Target, an ArsR family transcriptional regulator from Candidatus Lokiarchaeota archaeon: MAQIEQNYQDTIIESDGSRTVIVSGKSVEGVASALKSETRREIIRILRKEPLDVSRLAAELKQTEANVSAQIQQLQKVGLVKSRYEPGGHGVRKICEVNVDRIVIELE

Starting antibody Fv, numbered sequentially along each chain: VH: EVQLQQSGPELEKPGASVKISCKASGYTFTDYNINWVKQSNGKSLEWIGNIYPEFGHTSYNQKFKGRATLTVDKSSSTAYMQLKSLTSEDSAVYYCARHDLDLDSIDYWGQGTTLTVSS VL: DIQMTQSPASLSASVGETVTITCRASKNIRSYLAWYQQKQGKSPQLLVYNANRLFEGVPSRFSGSGSGTQFSLKINSLQPEDFGSYYCQHNFDDPPTFGGGTKLEIK

Predicted structure:
């Protein structure tokens, strides 16, 4: 199973079950760039409602699994999506989730 | 510079199979999807399918499902399309093409591979 | 599948003229539309993405417009190197599909 590397450099604050990621410095460009895509923003909105594997997420977006998988990878590289792999009926399932409620960009 | 170099022309008989290669260079191969597109009669463009090289996830146009197989070799940055059970209607030019997620578009195309299927 | 209808199928024009090619989608695809140019004997090349964004290196005489179901590609001050075929493509949902093409010929 391939490990999904979390590569954001910013502070996560958790208060009353709500998670805020505070983004500053070098991470701002990556996070901002990831959020520019309407497709990536829609993926975040869907996954905040419930974790989904790539196949179900692709069906929800009416997009190819290849496209959705690649978009998820972009979000994982900046820490906005977490993934885990588990056995499925046909190979390995990638379960994607968003556990961040707010993103705060600090202008330093 | 981004380049997609495809294998050379193919001449086949009906019922045979063909495997076309697409060697990518000038970028990180696993960061972009590869699409395959058929061009018939120098005009009509049809999407065959795509593949995400990092994990090998594929999707296929229903017209080609079961006959086309897309694979990659990450170590050589090469994508492959195999098409089996060939008929004369498969005579066409086949392209590999890189999809840029930020553009939501194909940004670079290979030079194309001509397939001729005749008895 | 979303049907992409291009018009005209062919077009004759002189160098220096301004031409417009249109593309209609059978359903709302927002701005998920690209334009490609294919010169005789060559592979397609990206001109416009997201309906109205010019790809790097493409001359500013090209411009895209539209959203929803109606889209246009405009070429101002046509140059000799602009003759060839033009295709629209949506990437709104699976499968992506192409328009039937517009062949632009010298008058």

All structures and binding changes described here are computational predictions, not experimental observations.

## Trial 1

With heavy-chain S59R and D104G, the predicted interface is far worse than that of the reference, the best design so far and here the starting Fv. S59, in CDR-H2, rests against target T64 and hydrogen-bonds to the backbone of target E65, while D104, in CDR-H3, only grazes target T39 and Q71. The variant has no reliable pose. Arginine may be too long for the serine's niche, though glycine could also loosen CDR-H3.

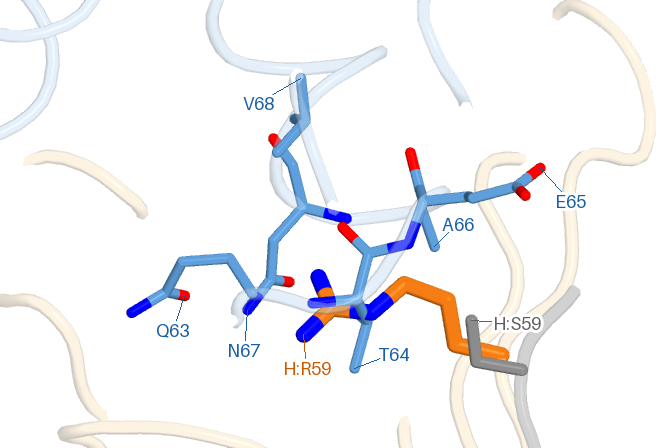
Heavy-chain S59R laid onto the reference pose near target T64, E65 and A66, with the old side chain gray, the new one orange and target residues blue. These views use one predicted model apiece and draw its polar contacts as dashes; some don't hold up in repeat predictions, and the text doesn't count them.

## Trial 2

The variant with heavy-chain N33H, S59P and D102Y is modelled as a severely compromised binder. In the reference, N33 in CDR-H1 lies against target A66 and hydrogen-bonds to its backbone, and D102 forms a salt bridge with target R40. Tyrosine cannot supply that charge, proline lacks the hydroxyl of S59, and histidine may crowd A66. No dependable pose emerges to separate these explanations.

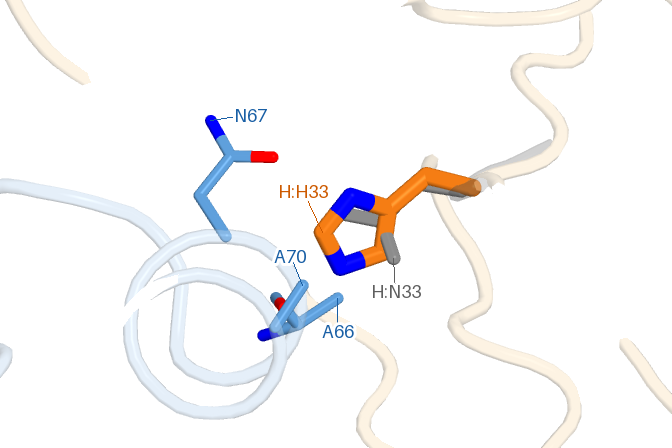
Heavy-chain N33H laid onto the reference pose, beside target A66, N67 and A70.

## Trial 3

Together, heavy-chain Y52D and F55I are predicted to be very harmful to binding. Both lie in CDR-H2, where Y52 covers target A66, S69, A70 and Q73, and F55 makes only glancing contact. The model cannot place the variant with confidence. A plausible cause is the cost of burying aspartate against this uncharged helical face.

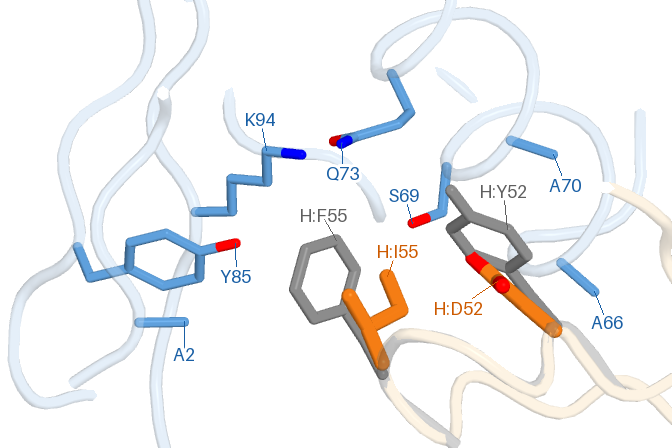
Heavy-chain Y52D and F55I laid onto the reference pose, near target A66, S69, A70 and Q73.

## Trial 4

Adding heavy-chain I51T and Y52E to the reference gives a weaker predicted binder. Position 51 only brushes target A66 before and after. E52 still lies against target A66, S69 and A70 and makes hydrogen bonds to S69 and Q73, but heavy-chain H57 loses its own bond to S69. The new bonds may not repay the cost of placing a charge over two alanines.

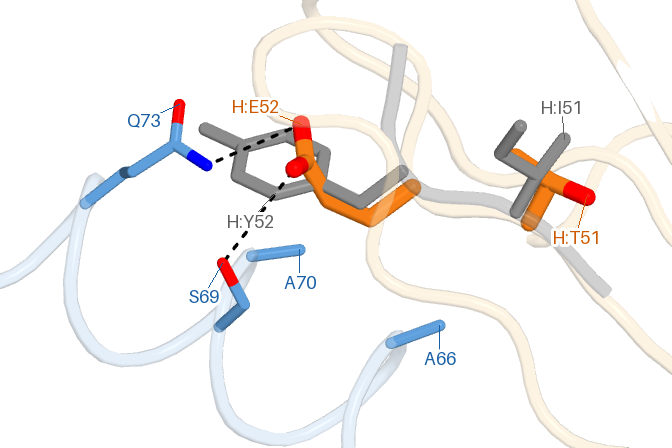
Heavy-chain Y52E and I51T, with target A66, S69, A70 and Q73.

## Trial 5

With heavy-chain N33V and D104E, the modelled interface is better than that of the reference. V33 gives up the backbone hydrogen bond but keeps the contact with target A66, whose methyl group is a natural partner for valine. The longer E104 reaches target T39 with a hydrogen bond, while light-chain Y32 loses its bond to that residue. Heavy-chain F55 and L101 also settle against target Q73 and Q74, respectively. Either change could account for the gain, and both carry forward in the new reference.

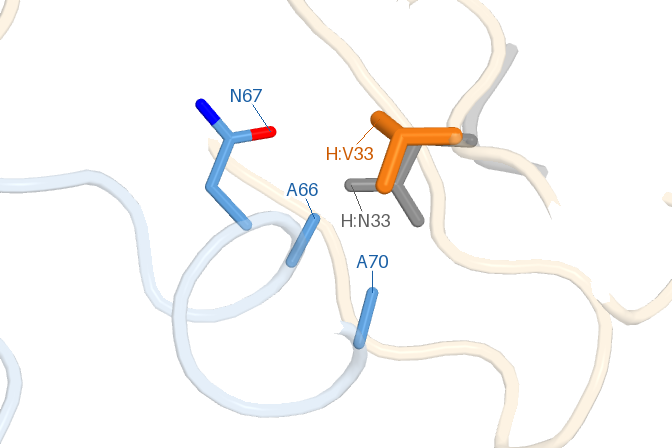
Heavy-chain N33V, with target A66, N67 and A70.

## Trial 6

The variant with heavy-chain N50T and light-chain D93W is predicted to bind about as well as the reference. Position 50, in CDR-H2, trades its hydrogen bond and packing with target T64 for contact with target A66, which heavy-chain V33 no longer touches. W93, in CDR-L3, lies against target K62 as the aspartate did, and light-chain Y32 picks up target E38 and the T39 backbone. Gains and losses may cancel, and neither change is kept.

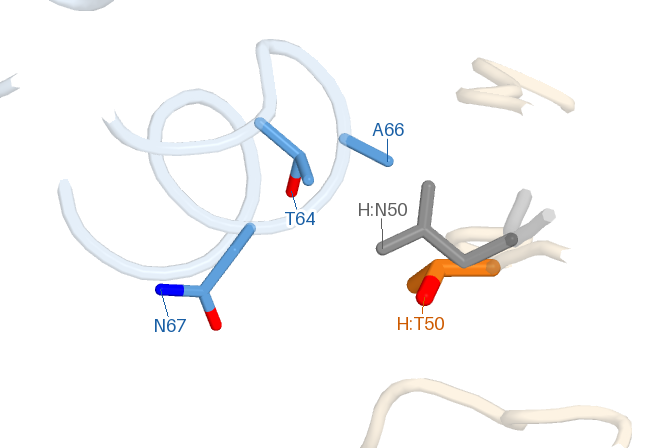
Heavy-chain N50T, with target T64, A66 and N67.

## Trial 7

Heavy-chain N50Y with L101T is computed to be highly detrimental to binding. Y50 leaves target T64 for E65, A66 and S69, and the pose shifts: heavy-chain W47 comes off T64, and heavy-chain Y52 off A66 and S69. T101 keeps the leucine's contacts with target A70, Q71 and Q74 and adds a backbone hydrogen bond to Q71. The bulky tyrosine is the likelier culprit, since it may push the neighboring residues out of register.

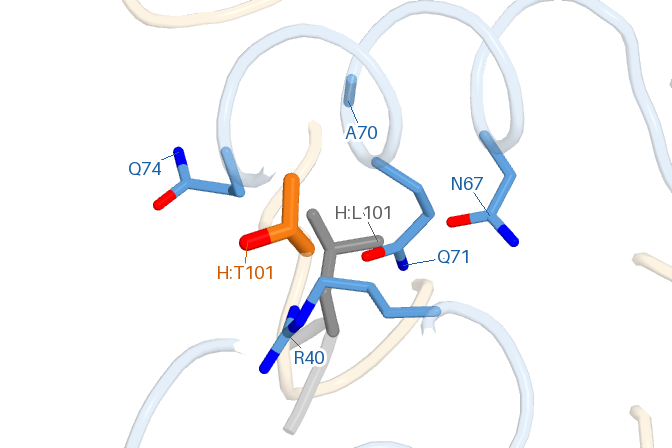
Heavy-chain L101T, with target A70, Q71 and Q74.

## Trial 8

Built from the reference, the heavy-chain V33E and L101Y variant is expected to be by far the weaker binder. V33 and L101 present nonpolar surfaces to target A66 and A70, respectively. One change brings a charge to that patch and the other a large ring. Either could be disruptive, but the pose is too uncertain to tell.

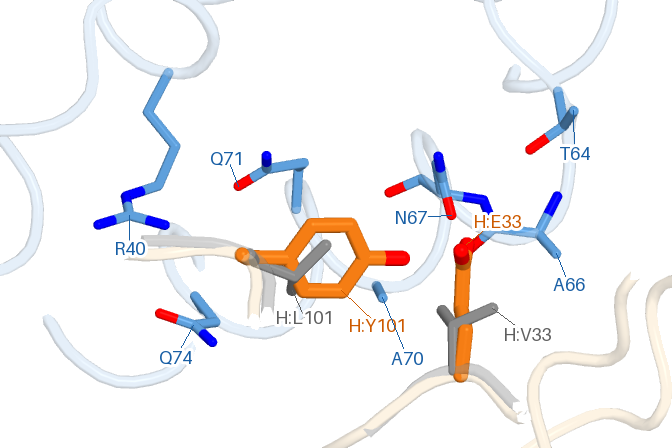
Heavy-chain L101Y and V33E laid onto the reference pose, near target A66, N67, A70 and Q71.

## Trial 9

With heavy-chain N50S and E104N plus light-chain K27Y, the predicted interface is worse than the reference's. The short S50 loses target T64, and N104 loses the hydrogen bond to target T39. Y27, in CDR-L1, removes a positive charge near target K62 but makes no lasting contact. Any relief from that repulsion seems too small to offset the two lost hydrogen bonds.

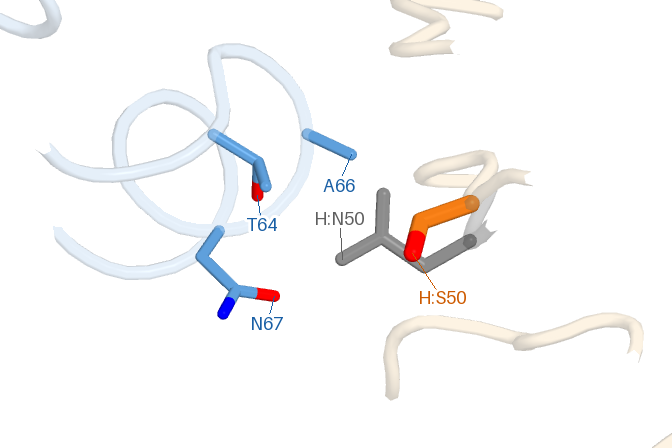
Heavy-chain N50S, with target T64, A66 and N67.

## Trial 10

The variant with heavy-chain N50Q, I51V and S59A is modelled as a poorer binder. Q50 preserves the hydrogen bond to target T64 and extends to A66, but heavy-chain V33 and W47 lose their hold on A66 and T64, respectively. A59 still touches T64 but has no hydroxyl for the target E65 backbone, and V51 gives up only a marginal contact. The longer amide may displace its neighbors, compounding the loss of the serine's bond.

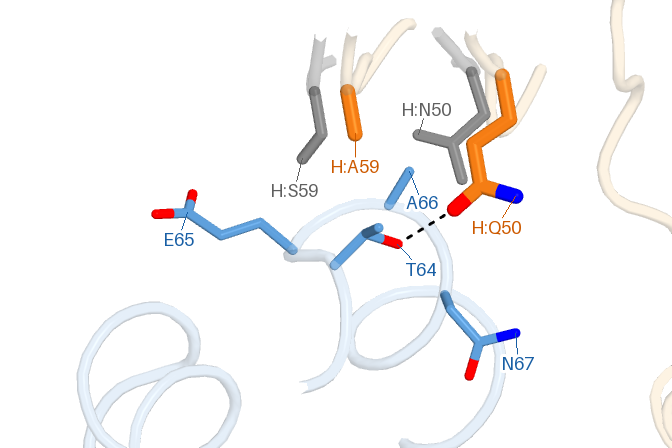
Heavy-chain N50Q and S59A, with target T64, E65 and A66.

## Trial 11

In combination, heavy-chain Y52W, E54S and F55L are predicted to harm binding. W52 covers the same four target residues as tyrosine and adds a hydrogen bond to S69, while S54 gains one to target Q73. L55 loses the ring's contact with Q73, and light-chain F92 loses its backbone bond to target Q63. With gains and losses this mixed, the contacts do not clearly explain the decline.

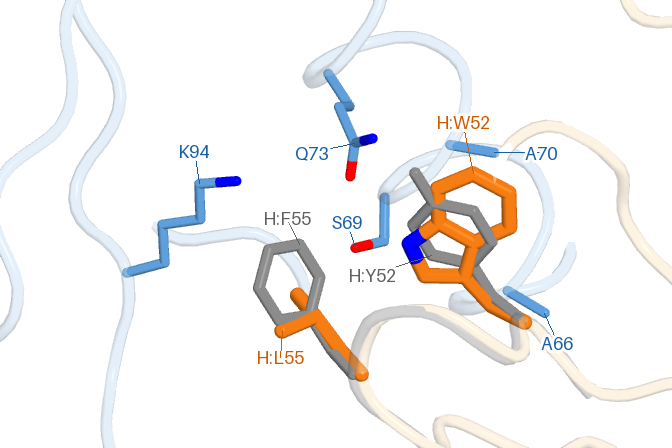
Heavy-chain Y52W and F55L, with target A66, S69, A70, Q73 and K94.

## Trial 12

Introducing heavy-chain N50Y, E54Q and S59T into the reference yields a much weaker predicted binder. Y50 lies against target T64 and N67 without the asparagine's hydrogen bond, while heavy-chain V33 loses target A66 and light-chain D94 loses T64. T59 retains the serine's contacts and adds a bond to the A66 backbone, and Q54 makes no consistent contact. As in trial 7, tyrosine at 50 accompanies lost packing nearby, which suggests crowding.

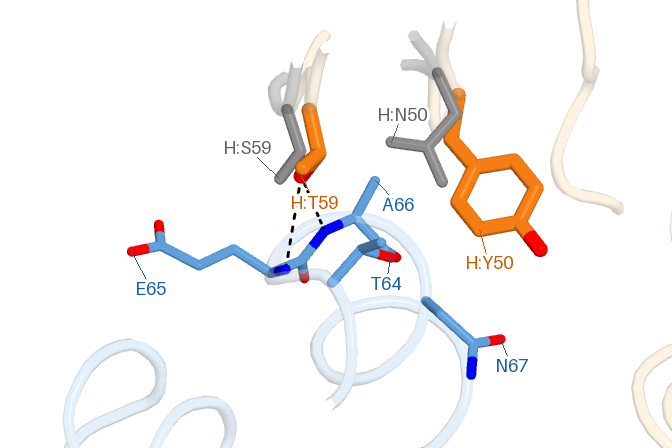
Heavy-chain S59T and N50Y, with target T64, E65, A66 and N67.

## Trial 13

With heavy-chain F55L plus light-chain Y32F and N91L, the modelled interface is about equal to the reference's. L55 trades packing against target Q73 for faint contacts with S69, Q73 and K94. Light-chain position 32 only skims target E38 and T39, and position 91 target Q63, both before and after. These positions appear peripheral in this pose, and the reference stands.

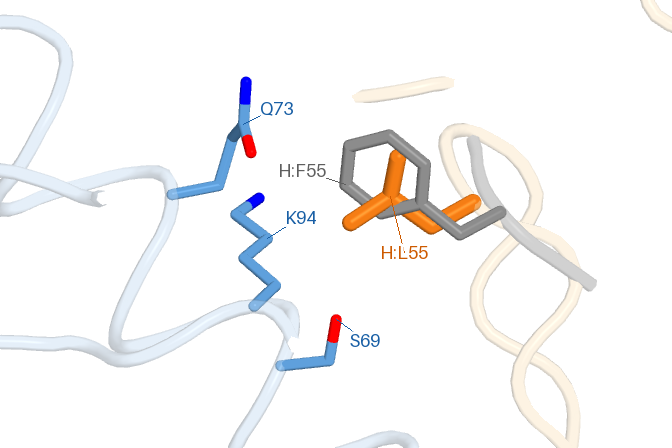
Heavy-chain F55L, with target S69, Q73 and K94.

## Trial 14

The variant with heavy-chain D31S and Y52G plus light-chain F92M is predicted to be roughly equivalent to the reference. It gives up the CDR-H1 salt bridge from D31 to target K77, the ring's broad contact with the target helix, and the backbone bond from position 92 to target Q63. Heavy-chain E54 and H57 gain contact with target Q73 and V54, respectively, which hardly explains so little cost. The ring at 52 seems dispensable in this setting, so the earlier acidic replacements may have suffered more from their charge than from its removal. The changes are not kept.

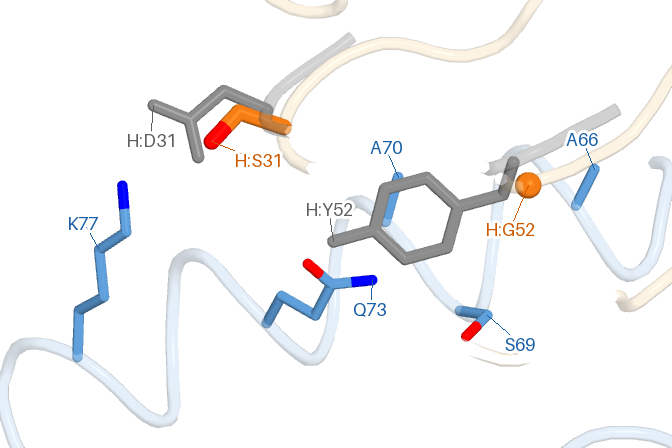
Heavy-chain Y52G and D31S, with target A66, S69, A70, Q73 and K77.

## Trial 15

Heavy-chain D31N and Y52F, together with light-chain D93F, are computed to benefit binding. N31 holds target K77 by a hydrogen bond in place of the salt bridge. F52 keeps all of the tyrosine's packing, and F93 lies against target K62, whose long aliphatic stem can suit a ring. Heavy-chain N50 and H57 gain target A66 and V54, respectively, although CDR-H3 loses contacts, including the bond from E104 to target T39. Having fewer polar groups to strip of water may explain the gain. All three changes enter the reference.

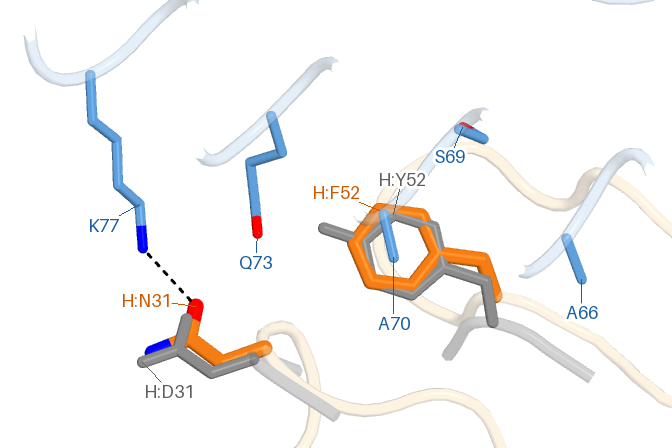
Heavy-chain Y52F and D31N, with target A66, S69, A70, Q73 and K77.

## Trial 16

Made from this reference, the heavy-chain N31Y and V33H variant is expected to bind far more weakly. The changes replace the amide that bonds to target K77 and the valine that sits against target A66, and no credible pose results. Histidine at 33 also appears in trial 2, consistent with limited room beside A66, although neither trial tests it alone.

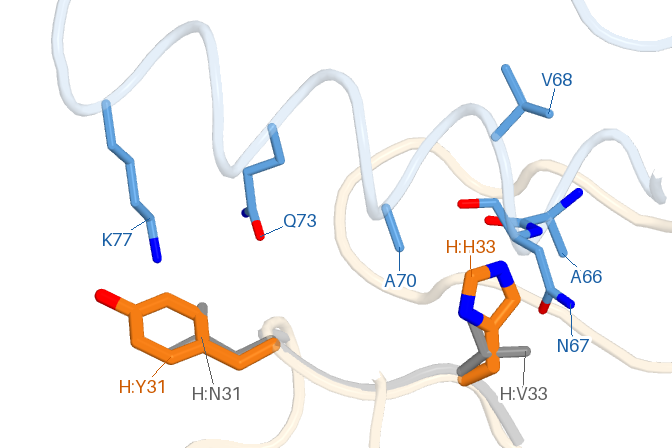
Heavy-chain N31Y and V33H laid onto the reference pose, near target A66, A70, Q73 and K77.

## Trial 17

With heavy-chain F55L, T58R and L101V, the predicted interface improves on the reference. L55 moves from target Q73 to Y85 and K94 in the target's strands. Heavy-chain E54 now forms a salt bridge with K94, and both it and heavy-chain N31 hydrogen-bond to Q73. V101 retains target A70 and Q71, while R58 only grazes target E65 and A66. The new polar network plausibly drives the gain, but F55L does not produce it in trials 11 or 13 and cannot take the credit alone. All three changes carry forward.

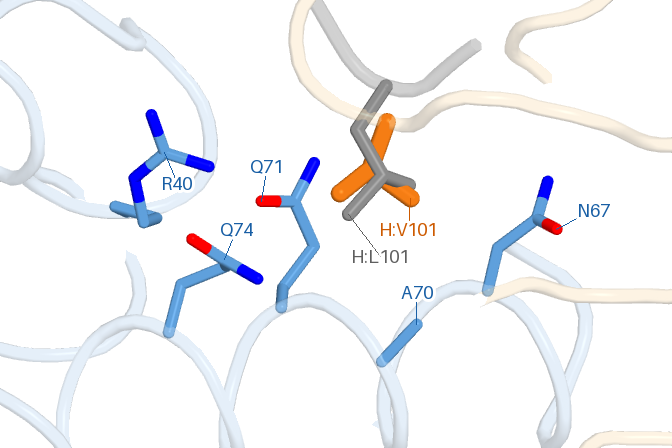
Heavy-chain L101V, with target A70, Q71 and nearby R40, N67 and Q74.

## Trial 18

The variant with heavy-chain N50Q, E54K and S59I is modelled as a badly compromised binder. Its pose is unresolved, so the reasons rest on the reference's contacts. K54 puts a positive charge where glutamate pairs with target K94, I59 cannot make the serine's bond to the target E65 backbone, and Q50 adds length beside target T64.

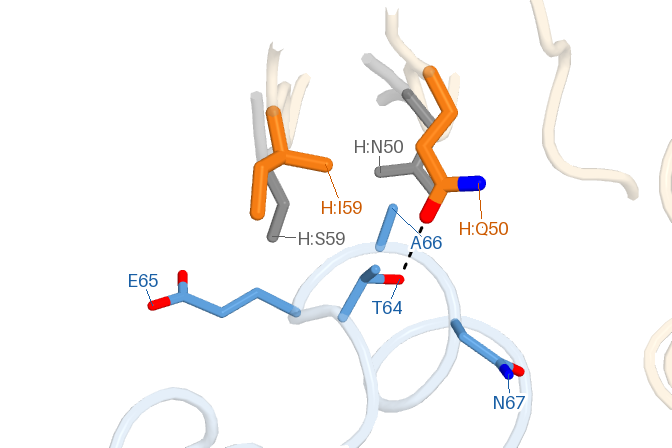
Heavy-chain N50Q and S59I laid onto the reference pose, near target T64, E65 and A66.

## What the predictions favor

The best design comes from trial 17 and carries heavy-chain D31N, N33V, Y52F, F55L, T58R, L101V and D104E with light-chain D93F. It has a confidently modelled interface and is predicted to bind far better than the starting Fv.

Final sequence: VH: EVQLQQSGPELEKPGASVKISCKASGYTFTNYVINWVKQSNGKSLEWIGNIFPELGHRSYNQKFKGRATLTVDKSSSTAYMQLKSLTSEDSAVYYCARHDVDLESIDYWGQGTTLTVSS VL: DIQMTQSPASLSASVGETVTITCRASKNIRSYLAWYQQKQGKSPQLLVYNANRLFEGVPSRFSGSGSGTQFSLKINSLQPEDFGSYYCQHNFFDPPTFGGGTKLEIK

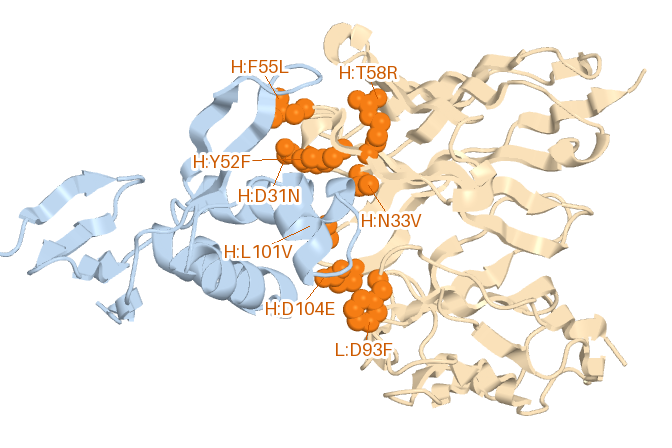
The final complex, with the target pale blue, the binder pale orange and side chains that differ from the start as orange spheres.

Since every trial combines changes, preferences at single positions are inferences. Around target T64 and E65, the predictions favor compact polar residues at heavy-chain 50 and 59, beside framework W47. Asparagine and serine serve best, with threonine tolerated at 50, and every variant that alters 59 fares worse. Along target A66, A70 and Q71, they favor nonpolar side chains: valine at heavy-chain 33 and 101 and phenylalanine at 52, with heavy-chain H57 bonding to target S69.

Around that center, the favored design pairs charges: heavy-chain E54 with target K94, heavy-chain D102 with target R40, and light-chain R30 with target E38. Heavy-chain N31 serves target Q73 and K77 without a charge, heavy-chain E104 bonds to target Q71, and heavy-chain L55 reaches target Y85. Light-chain F92, F93 and D94 hold the target's K62 to T64 loop through packing and a backbone hydrogen bond.

The predictions argue against acidic residues at heavy-chain 33 and 52, large rings at 33, 50 and 101, a positive charge at 54, and new hydrogen bonds that come at the expense of packing on target T64 and A66.